Designing a minibinder against an AbiEi family antitoxin

A tryptophan on a helix near the target's N-terminus is the landmark of this binding site. Alongside it lie two methionines, an accessible strand edge and a largely nonpolar patch formed with another helix. The target is a type IV toxin-antitoxin system AbiEi family antitoxin from Rothia nasimurium, or possibly one domain of it.

Target sequence: MPPNMWELMVYRGDLVYLHHGIYTHRTTQITPLFKAQSLALISPADYLYRLRFSRHAAAWILGYLDTLPETRVDVDYDRNRRLNIPRAYRSSFAAHVATLNPQDTMSLGPITLTTPLKTALDLVTYCKDDDANNAIVNILTAPGNRATPASFLEAVATSPAVRESAYRRAQFLVDIATIKAT

Starting binder, 68 residues: MSRLAAALPGLSDRVRDRILDLVDSGEADVNAPDLSEPSFFLPDPDDPDRVYVFVPDGDDFRVYVREL

Here is the predicted structure of the unmutated complex.
């Protein structure tokens, strides 16, 4: 029996998996803008402008993670505006209340997301998984961004949300990033 | 023809020709697709705010154009 067109693409190796059942062609350049477009695609259109992509999602968009974890997509929403994501989308998003300061926020195509420094700070504060740790180290070693080990430790030291265990992990990750830079 | 055709050189002729026909025919649905099904996503090379989403539909595709 001849394959249908979808099965033919699968058989020929034409498709690359992105996330949440979304594929693209194997020759498509997976840029930060493309990743932003792919996340906007699965987002509720009426709510997209209220969301800021954060943590693992921001790290993936910006290239600090190779793959988007198949868990719910991390998004922030304004502390002063209750977010009521439609039921059909709740299994796809992990919504976190936050103060959406412009200094911690950047735009990329159809979305907003946390800056590299804020992304690293959120990951060390709220996450303990290996992907979070790897993303932080990649942020701290990337050329051309303002998320240096010194600026990261200063942000950690002044953040009221950072607990003792997260502080110790931040220092450990800075030590790793410093060794990789040498 | 859009630069989309130039972005698809590795597809079989059958699949590539059908994708291009769906895009060129203007039959793309502007509504949000139901992404409970697997889908094939292509950005518009000429418009960063536009993407095409192809959802399997039997032996064919349903095509959606999404303004982002």

Every structure and binding outcome here comes from computation, and none from experiment.

At the start, the binder's first strand pairs with the target's strand edge through backbone hydrogen bonds from Ser39 and Phe41. Binder Pro38, Phe40 and Pro56 surround the landmark, target Trp6. Each step makes substitutions in the baseline, the best design so far, and they carry forward only if the variant outperforms it.

Step 1. Leu11→Ala + Asp59→Leu + Leu68→Lys alters three binder loop positions. Leu11 rests on target His25, Asp59 grazes target Asn4 and Met5, and Leu68 lies against target Gln37, Ala40 and Pro110. Predicted affinity is essentially unchanged, so the baseline stays. The binder shifts: Ala11 makes a backbone hydrogen bond with target Leu41, Leu59 meets target Pro110, and Lys68 brushes target Met5. The new contacts may offset those lost.

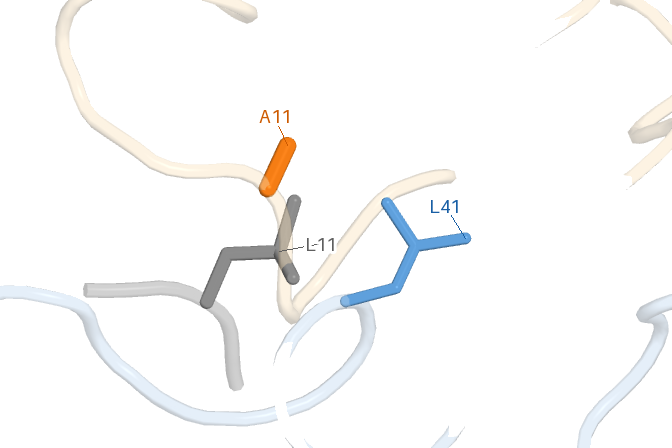
Leu11→Ala near target Leu41, with the old binder laid onto the new pose (old side chain gray, new orange, target residues blue). Throughout, dashed lines are the polar contacts of just the one model drawn; the text goes by what most predictions agree on, which may be fewer bonds.

Step 2. Leu8→Met + Phe40→His changes a binder loop residue with no stable contact and the first-strand ring that touches target Trp6 and Leu15. The variant underperforms greatly in silico. In a shifted pose, His40 touches target Leu15 and Thr24 but leaves Trp6, while Met8 skims target Thr27. A smaller, more polar ring probably suits this hydrophobic spot poorly, although neither substitution is tested alone.

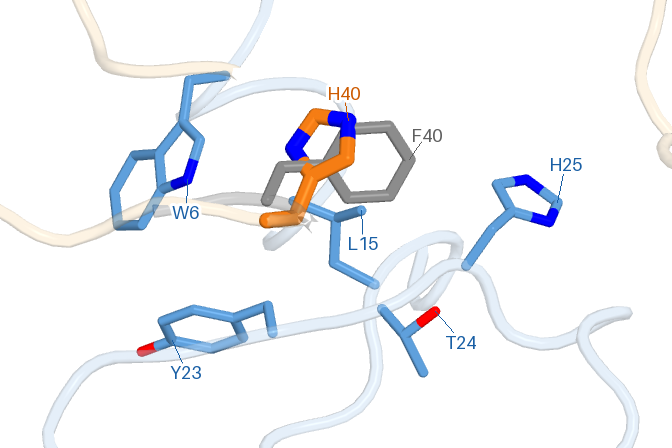
Phe40→His among target Trp6, Leu15, Tyr23, Thr24 and His25.

Step 3. In Leu8→Ser + Ser12→Asp + Val51→His, binder loop residue Leu8 has no lasting partner, nearby Ser12 grazes the target's own Leu8, and second-strand Val51 leans on target Gln37. Predicted affinity decreases sharply. His51 keeps that partner, Asp12 settles against target Leu8 and Arg12, and binder Pro43 gains target Thr28. These added contacts do not explain the loss.

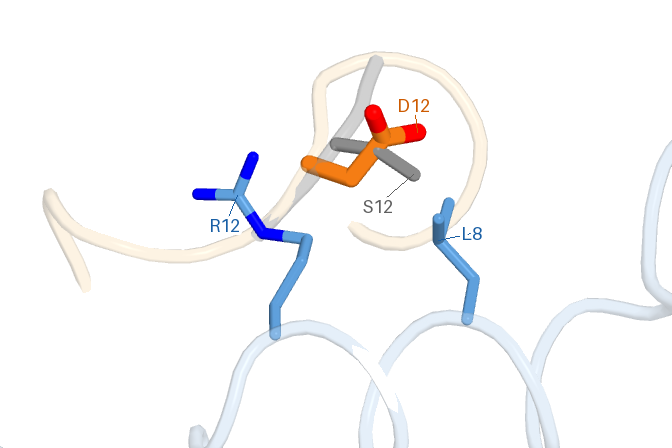
Ser12→Asp beside target Leu8 and Arg12.

Step 4. Leu35→Gln + Phe40→Arg replaces a loop leucine touching target Ile42 and the ring beside target Trp6 and Leu15. The pair is predicted to destabilize the complex severely, and the binder cannot be placed reliably. Putting polar and charged groups at two hydrophobic contacts is a plausible cause.

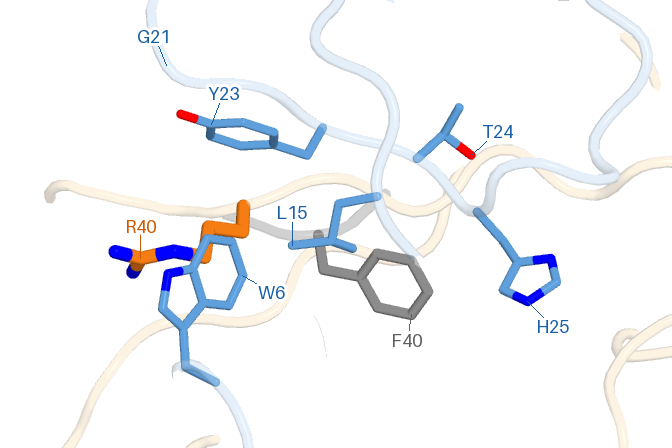
Phe40→Arg, with the variant laid onto the earlier pose, near target Trp6, Leu15 and Tyr23.

Step 5. Arg14→Gln + Arg18→Ser + Pro38→Leu removes two second-helix arginines lying against target Met5 and a loop proline touching target Trp6. The result is inferior by the score. Leu38 reaches target Trp6 and Tyr23, but neither helix position holds a contact. Arginine's long hydrocarbon stem can cover a methionine, and losing that cover may be the cost.

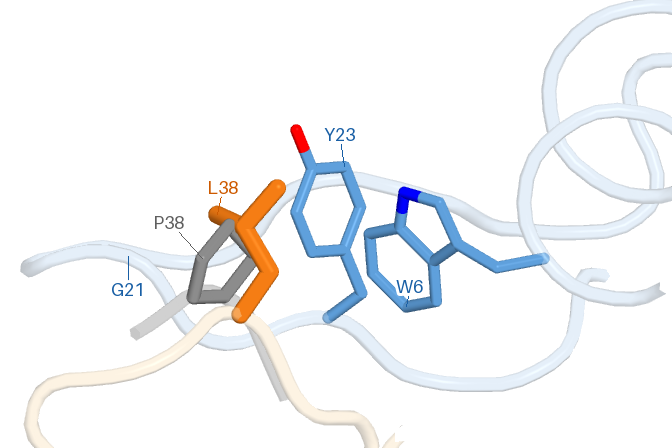
Pro38→Leu beside target Trp6, Gly21 and Tyr23.

Step 6. Arg3→Glu + Phe41→Ile combines a first-helix position off the interface with the strand residue lodged among target Ile22, Phe34, Gln37, Ser38 and Leu41. This is predicted to boost binding, and both substitutions enter the baseline. Ile41 trades target Gln37 for Leu18, keeping the other partners and the backbone bonds to Tyr23 and Thr24. Binder Pro43 gains target Thr28. Branched, strand-favoring isoleucine may fit better, though Glu3, still without a partner, could contribute indirectly.

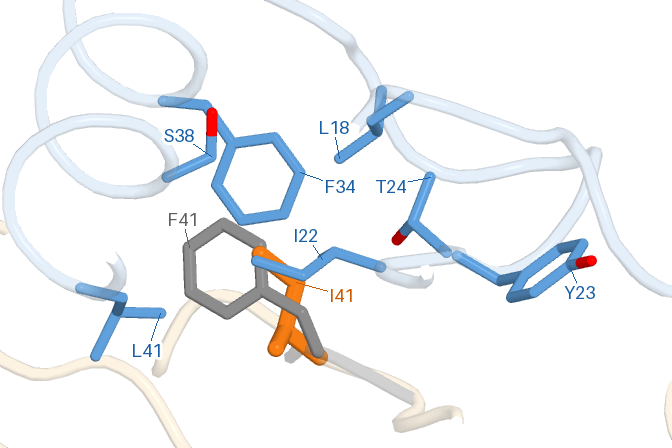
Phe41→Ile among target Leu18, Ile22, Phe34, Ser38 and Leu41.

Step 7. Val15→Gly + Leu68→Gly removes two side chains. In the current baseline, second-helix Val15 touches target Met5 and Met9, while terminal Leu68 contacts target Gln37, Leu41 and Pro110. Predicted affinity decreases. Both glycines make only faint contact, and binder Leu11 and Arg18 lose contacts too, although Val51 gains target Phe34. Lost nonpolar surface and a more flexible helix could both matter.

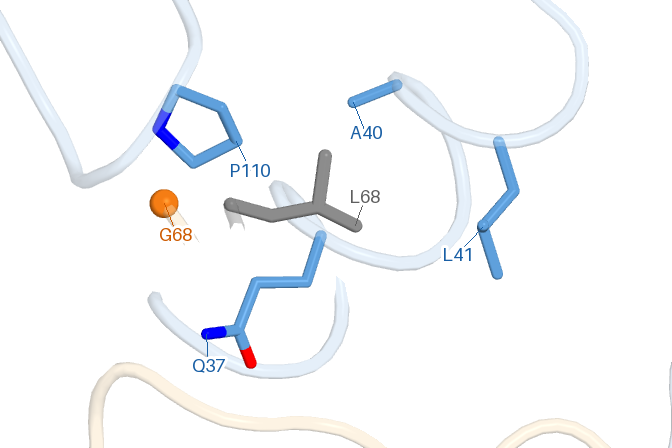
Leu68→Gly near target Gln37, Ala40, Leu41 and Pro110.

Step 8. Pro56→Leu + Asp60→Ser alters a second-strand proline resting on target Trp6 and a third-strand aspartate grazing target Met5. The design underperforms in silico. Leu56 spreads across target Asn4, Met5 and Trp6, and Ser60 has no stable partner. The pose shifts, separating binder Leu11 from target Asp14 and His25, and binder Val15 from target Met5. The bulkier leucine may lever the binder away from those contacts.

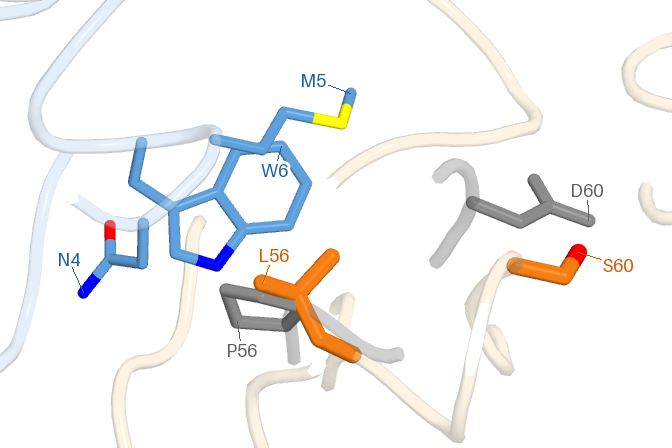
Pro56→Leu + Asp60→Ser beside target Asn4, Met5 and Trp6.

Step 9. Phe40→His + Arg66→Lys + Leu68→Glu changes the ring touching target Trp6, Leu15 and Tyr23, a third-strand arginine on target Leu41, and the terminal leucine beside target Gln37, Leu41 and Pro110. The combination is predicted to diminish binding greatly. The binder docks differently, with His40 in the patch around target Ile22 and Phe34, Lys66 free, and Glu68 skimming target Met5. As in step 2, histidine seems a poor replacement beside target Trp6, though the other substitutions may share responsibility.

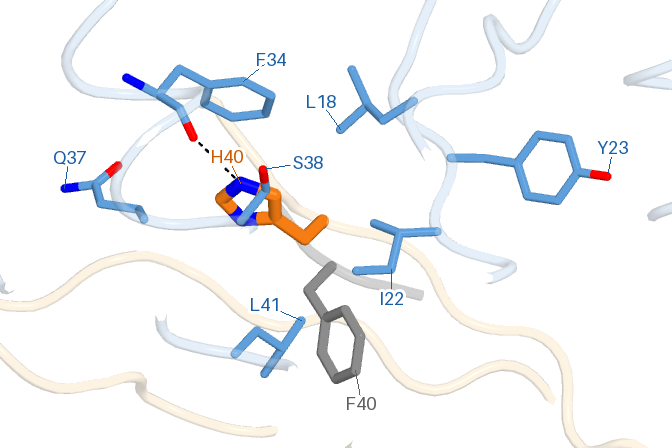
Phe40→His, with the old binder laid onto the new pose, among target Ile22, Phe34, Gln37, Ser38 and Leu41.

Step 10. Ser12→Tyr + Phe40→Tyr + Ile41→Tyr puts tyrosine at a loop position grazing target Leu8 and Arg12, and at the strand positions facing target Trp6 and Ile22. The variant is far inferior by the score, and no dependable binding arrangement emerges. The two strand sites may lack room for extra bulk or partners for a buried hydroxyl.

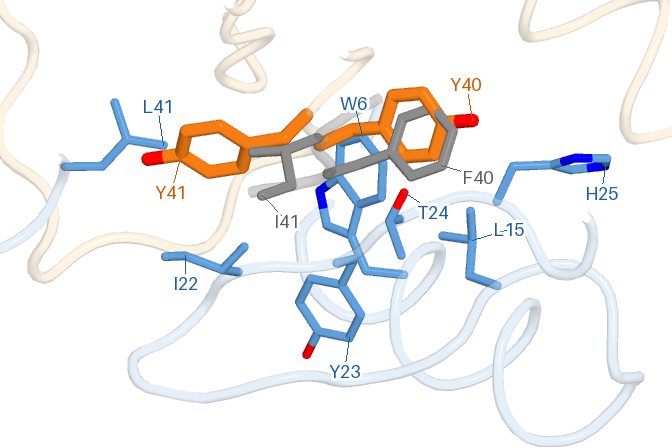
Phe40→Tyr + Ile41→Tyr with target Trp6, Leu15, Ile22 and Leu41.

Step 11. Glu27→Asp + Val30→Ser + Tyr52→Phe changes two binder loop residues and one in the second strand, none in sustained contact with the target. Predicted affinity increases, and all three join the baseline. The replacements also stay off the interface, so their contacts offer no explanation. An effect on the binder's own fold is possible.

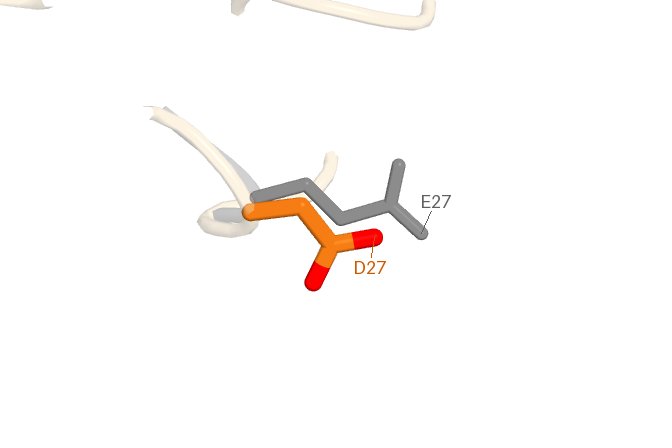
Glu27→Asp, with no target residue near enough to draw.

Step 12. Leu11→Glu + Leu35→Phe + Ile41→Pro replaces a loop leucine on target Met9, Asp14 and His25, another on target Leu41, and the isoleucine bonded to the target's strand edge. The trio is predicted to destabilize the complex strongly. Glu11 hydrogen-bonds to target His25 and Phe35 reaches target Ile22, Leu41 and Ile42, but Pro41 loses the backbone bonds to target Tyr23 and Thr24, plus contact with Leu18 and Ser38. Proline lacks an amide hydrogen and constrains the backbone, making disrupted strand pairing a likely contributor.

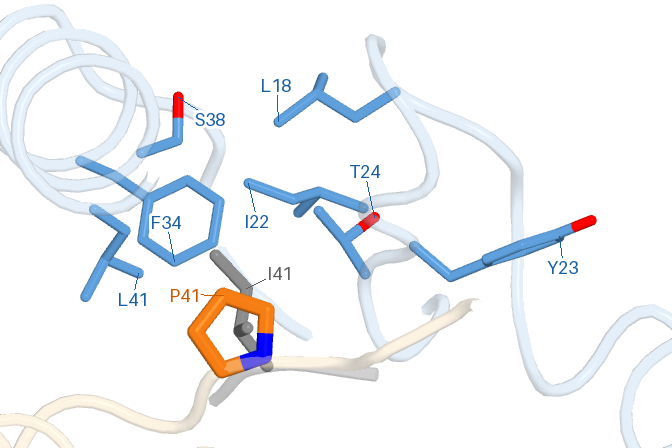
Ile41→Pro beside target Ile22, Tyr23, Thr24, Phe34 and Leu41.

Step 13. Arg66→Tyr + Leu68→Trp places aromatics at two binder positions touching target Leu41, the latter also meeting Gln37 and Pro110. This pair underperforms in silico. The binder adopts another pose, with Tyr66 unengaged and Trp68 against target Met5, Trp6 and Met9. The large indole may favor a competing arrangement on that hydrophobic surface.

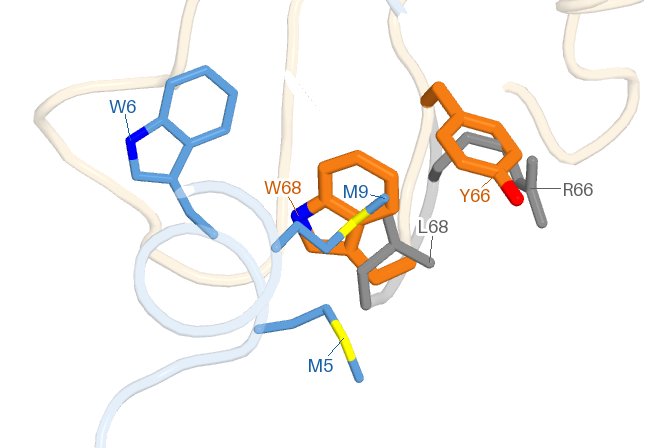
Arg66→Tyr + Leu68→Trp, with the old binder laid onto the new pose, near target Met5, Trp6 and Met9.

Step 14. Pro9→Asp + Leu22→Ala + Leu42→Val changes a loop proline on target Thr27, a second-helix leucine off the interface, and a first-strand leucine skimming target Thr24, His25, Thr28 and Phe34. The set is predicted to diminish binding. Asp9 loses its partner, Ala22 has none, and Val42 remains peripheral. Binder Phe40 trades target Thr24 and His25 for Tyr23, while target Met5 loses binder Val15 but gains a backbone bond with binder Asp59. Looser internal packing might underlie these scattered changes.

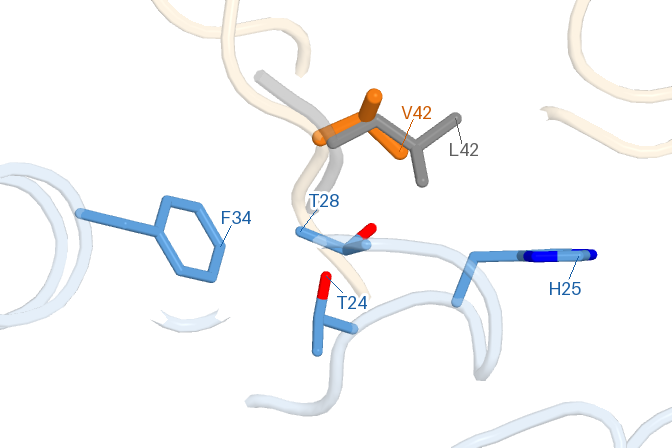
Leu42→Val near target Thr24, His25, Thr28 and Phe34.

Step 15. Asp24→Ala + Val65→Ala trims residues in the binder's second helix and third strand, neither with a persistent target partner. The variant is comparable by the score and is not carried forward. Both alanines remain off the interface, suggesting that these positions tolerate smaller side chains.

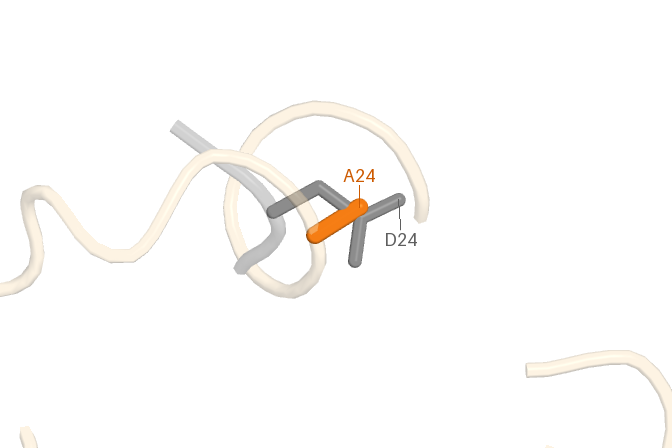
Asp24→Ala, with no target residue close enough to show.

Step 16. Val15→Ala + Gly58→Glu shortens the helix residue touching target Met5 and Met9 and adds charge to a loop grazing target Asn4. Predicted affinity decreases. Ala15 retains only target Met5, and Glu58 still just brushes target Asn4. Together with step 7, this suggests that position 15 needs enough bulk to span both methionines, though neither step isolates it.

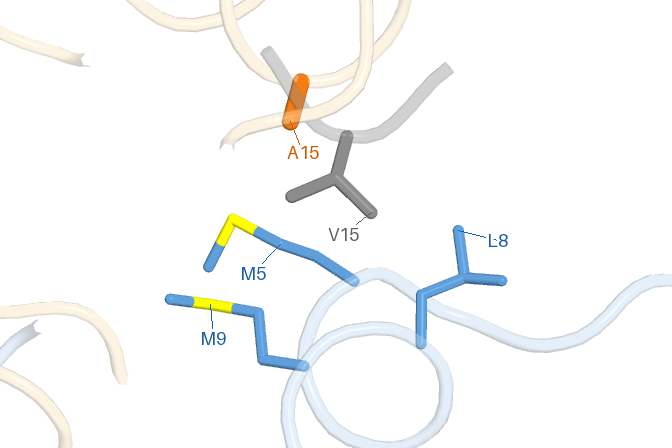
Val15→Ala beside target Met5, Leu8 and Met9.

The best design is the baseline from step 11, carrying Arg3→Glu + Glu27→Asp + Val30→Ser + Phe41→Ile + Tyr52→Phe. It greatly outperforms the starting binder in silico, and its interface is modelled with confidence.

Final sequence: MSELAAALPGLSDRVRDRILDLVDSGDADSNAPDLSEPSFILPDPDDPDRVFVFVPDGDDFRVYVREL

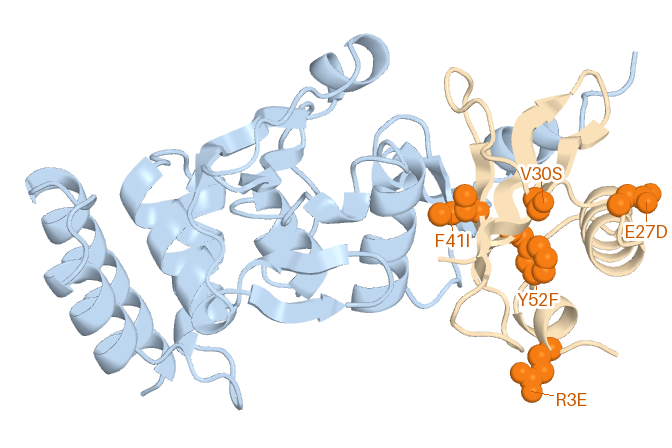
The whole final complex, with the target pale blue, the binder pale orange and side chains that differ from the start as orange spheres.

The predictions favor a binder that extends the target's sheet, with backbone bonds from Ser39 to target Gly21 and Tyr23, and from Ile41 to target Tyr23 and Thr24. Two hydrophobic side chains appear to anchor this strand: phenylalanine at 40, against target Trp6, Met9 and Leu15, and isoleucine at 41, among target Leu18, Ile22, Phe34 and Leu41.

Around them, the favored design covers target Met5 with the long side chains of Arg14 and Arg18, spans both methionines with Val15 and Phe61, and flanks target Trp6 with compact prolines at 38 and 56. Binder Leu35, Val53, Arg66 and Leu68 supply hydrocarbon surface for target Leu41.

Because the substitutions come in groups, cautions about single positions remain inferences. The predictions argue against histidine, arginine or tyrosine at binder position 40, proline or tyrosine at 41, shrinking 15, enlarging 56, and paired aromatics at 66 and 68. They favor preserving the paired strand and its hydrophobic surroundings over gaining contacts at their expense.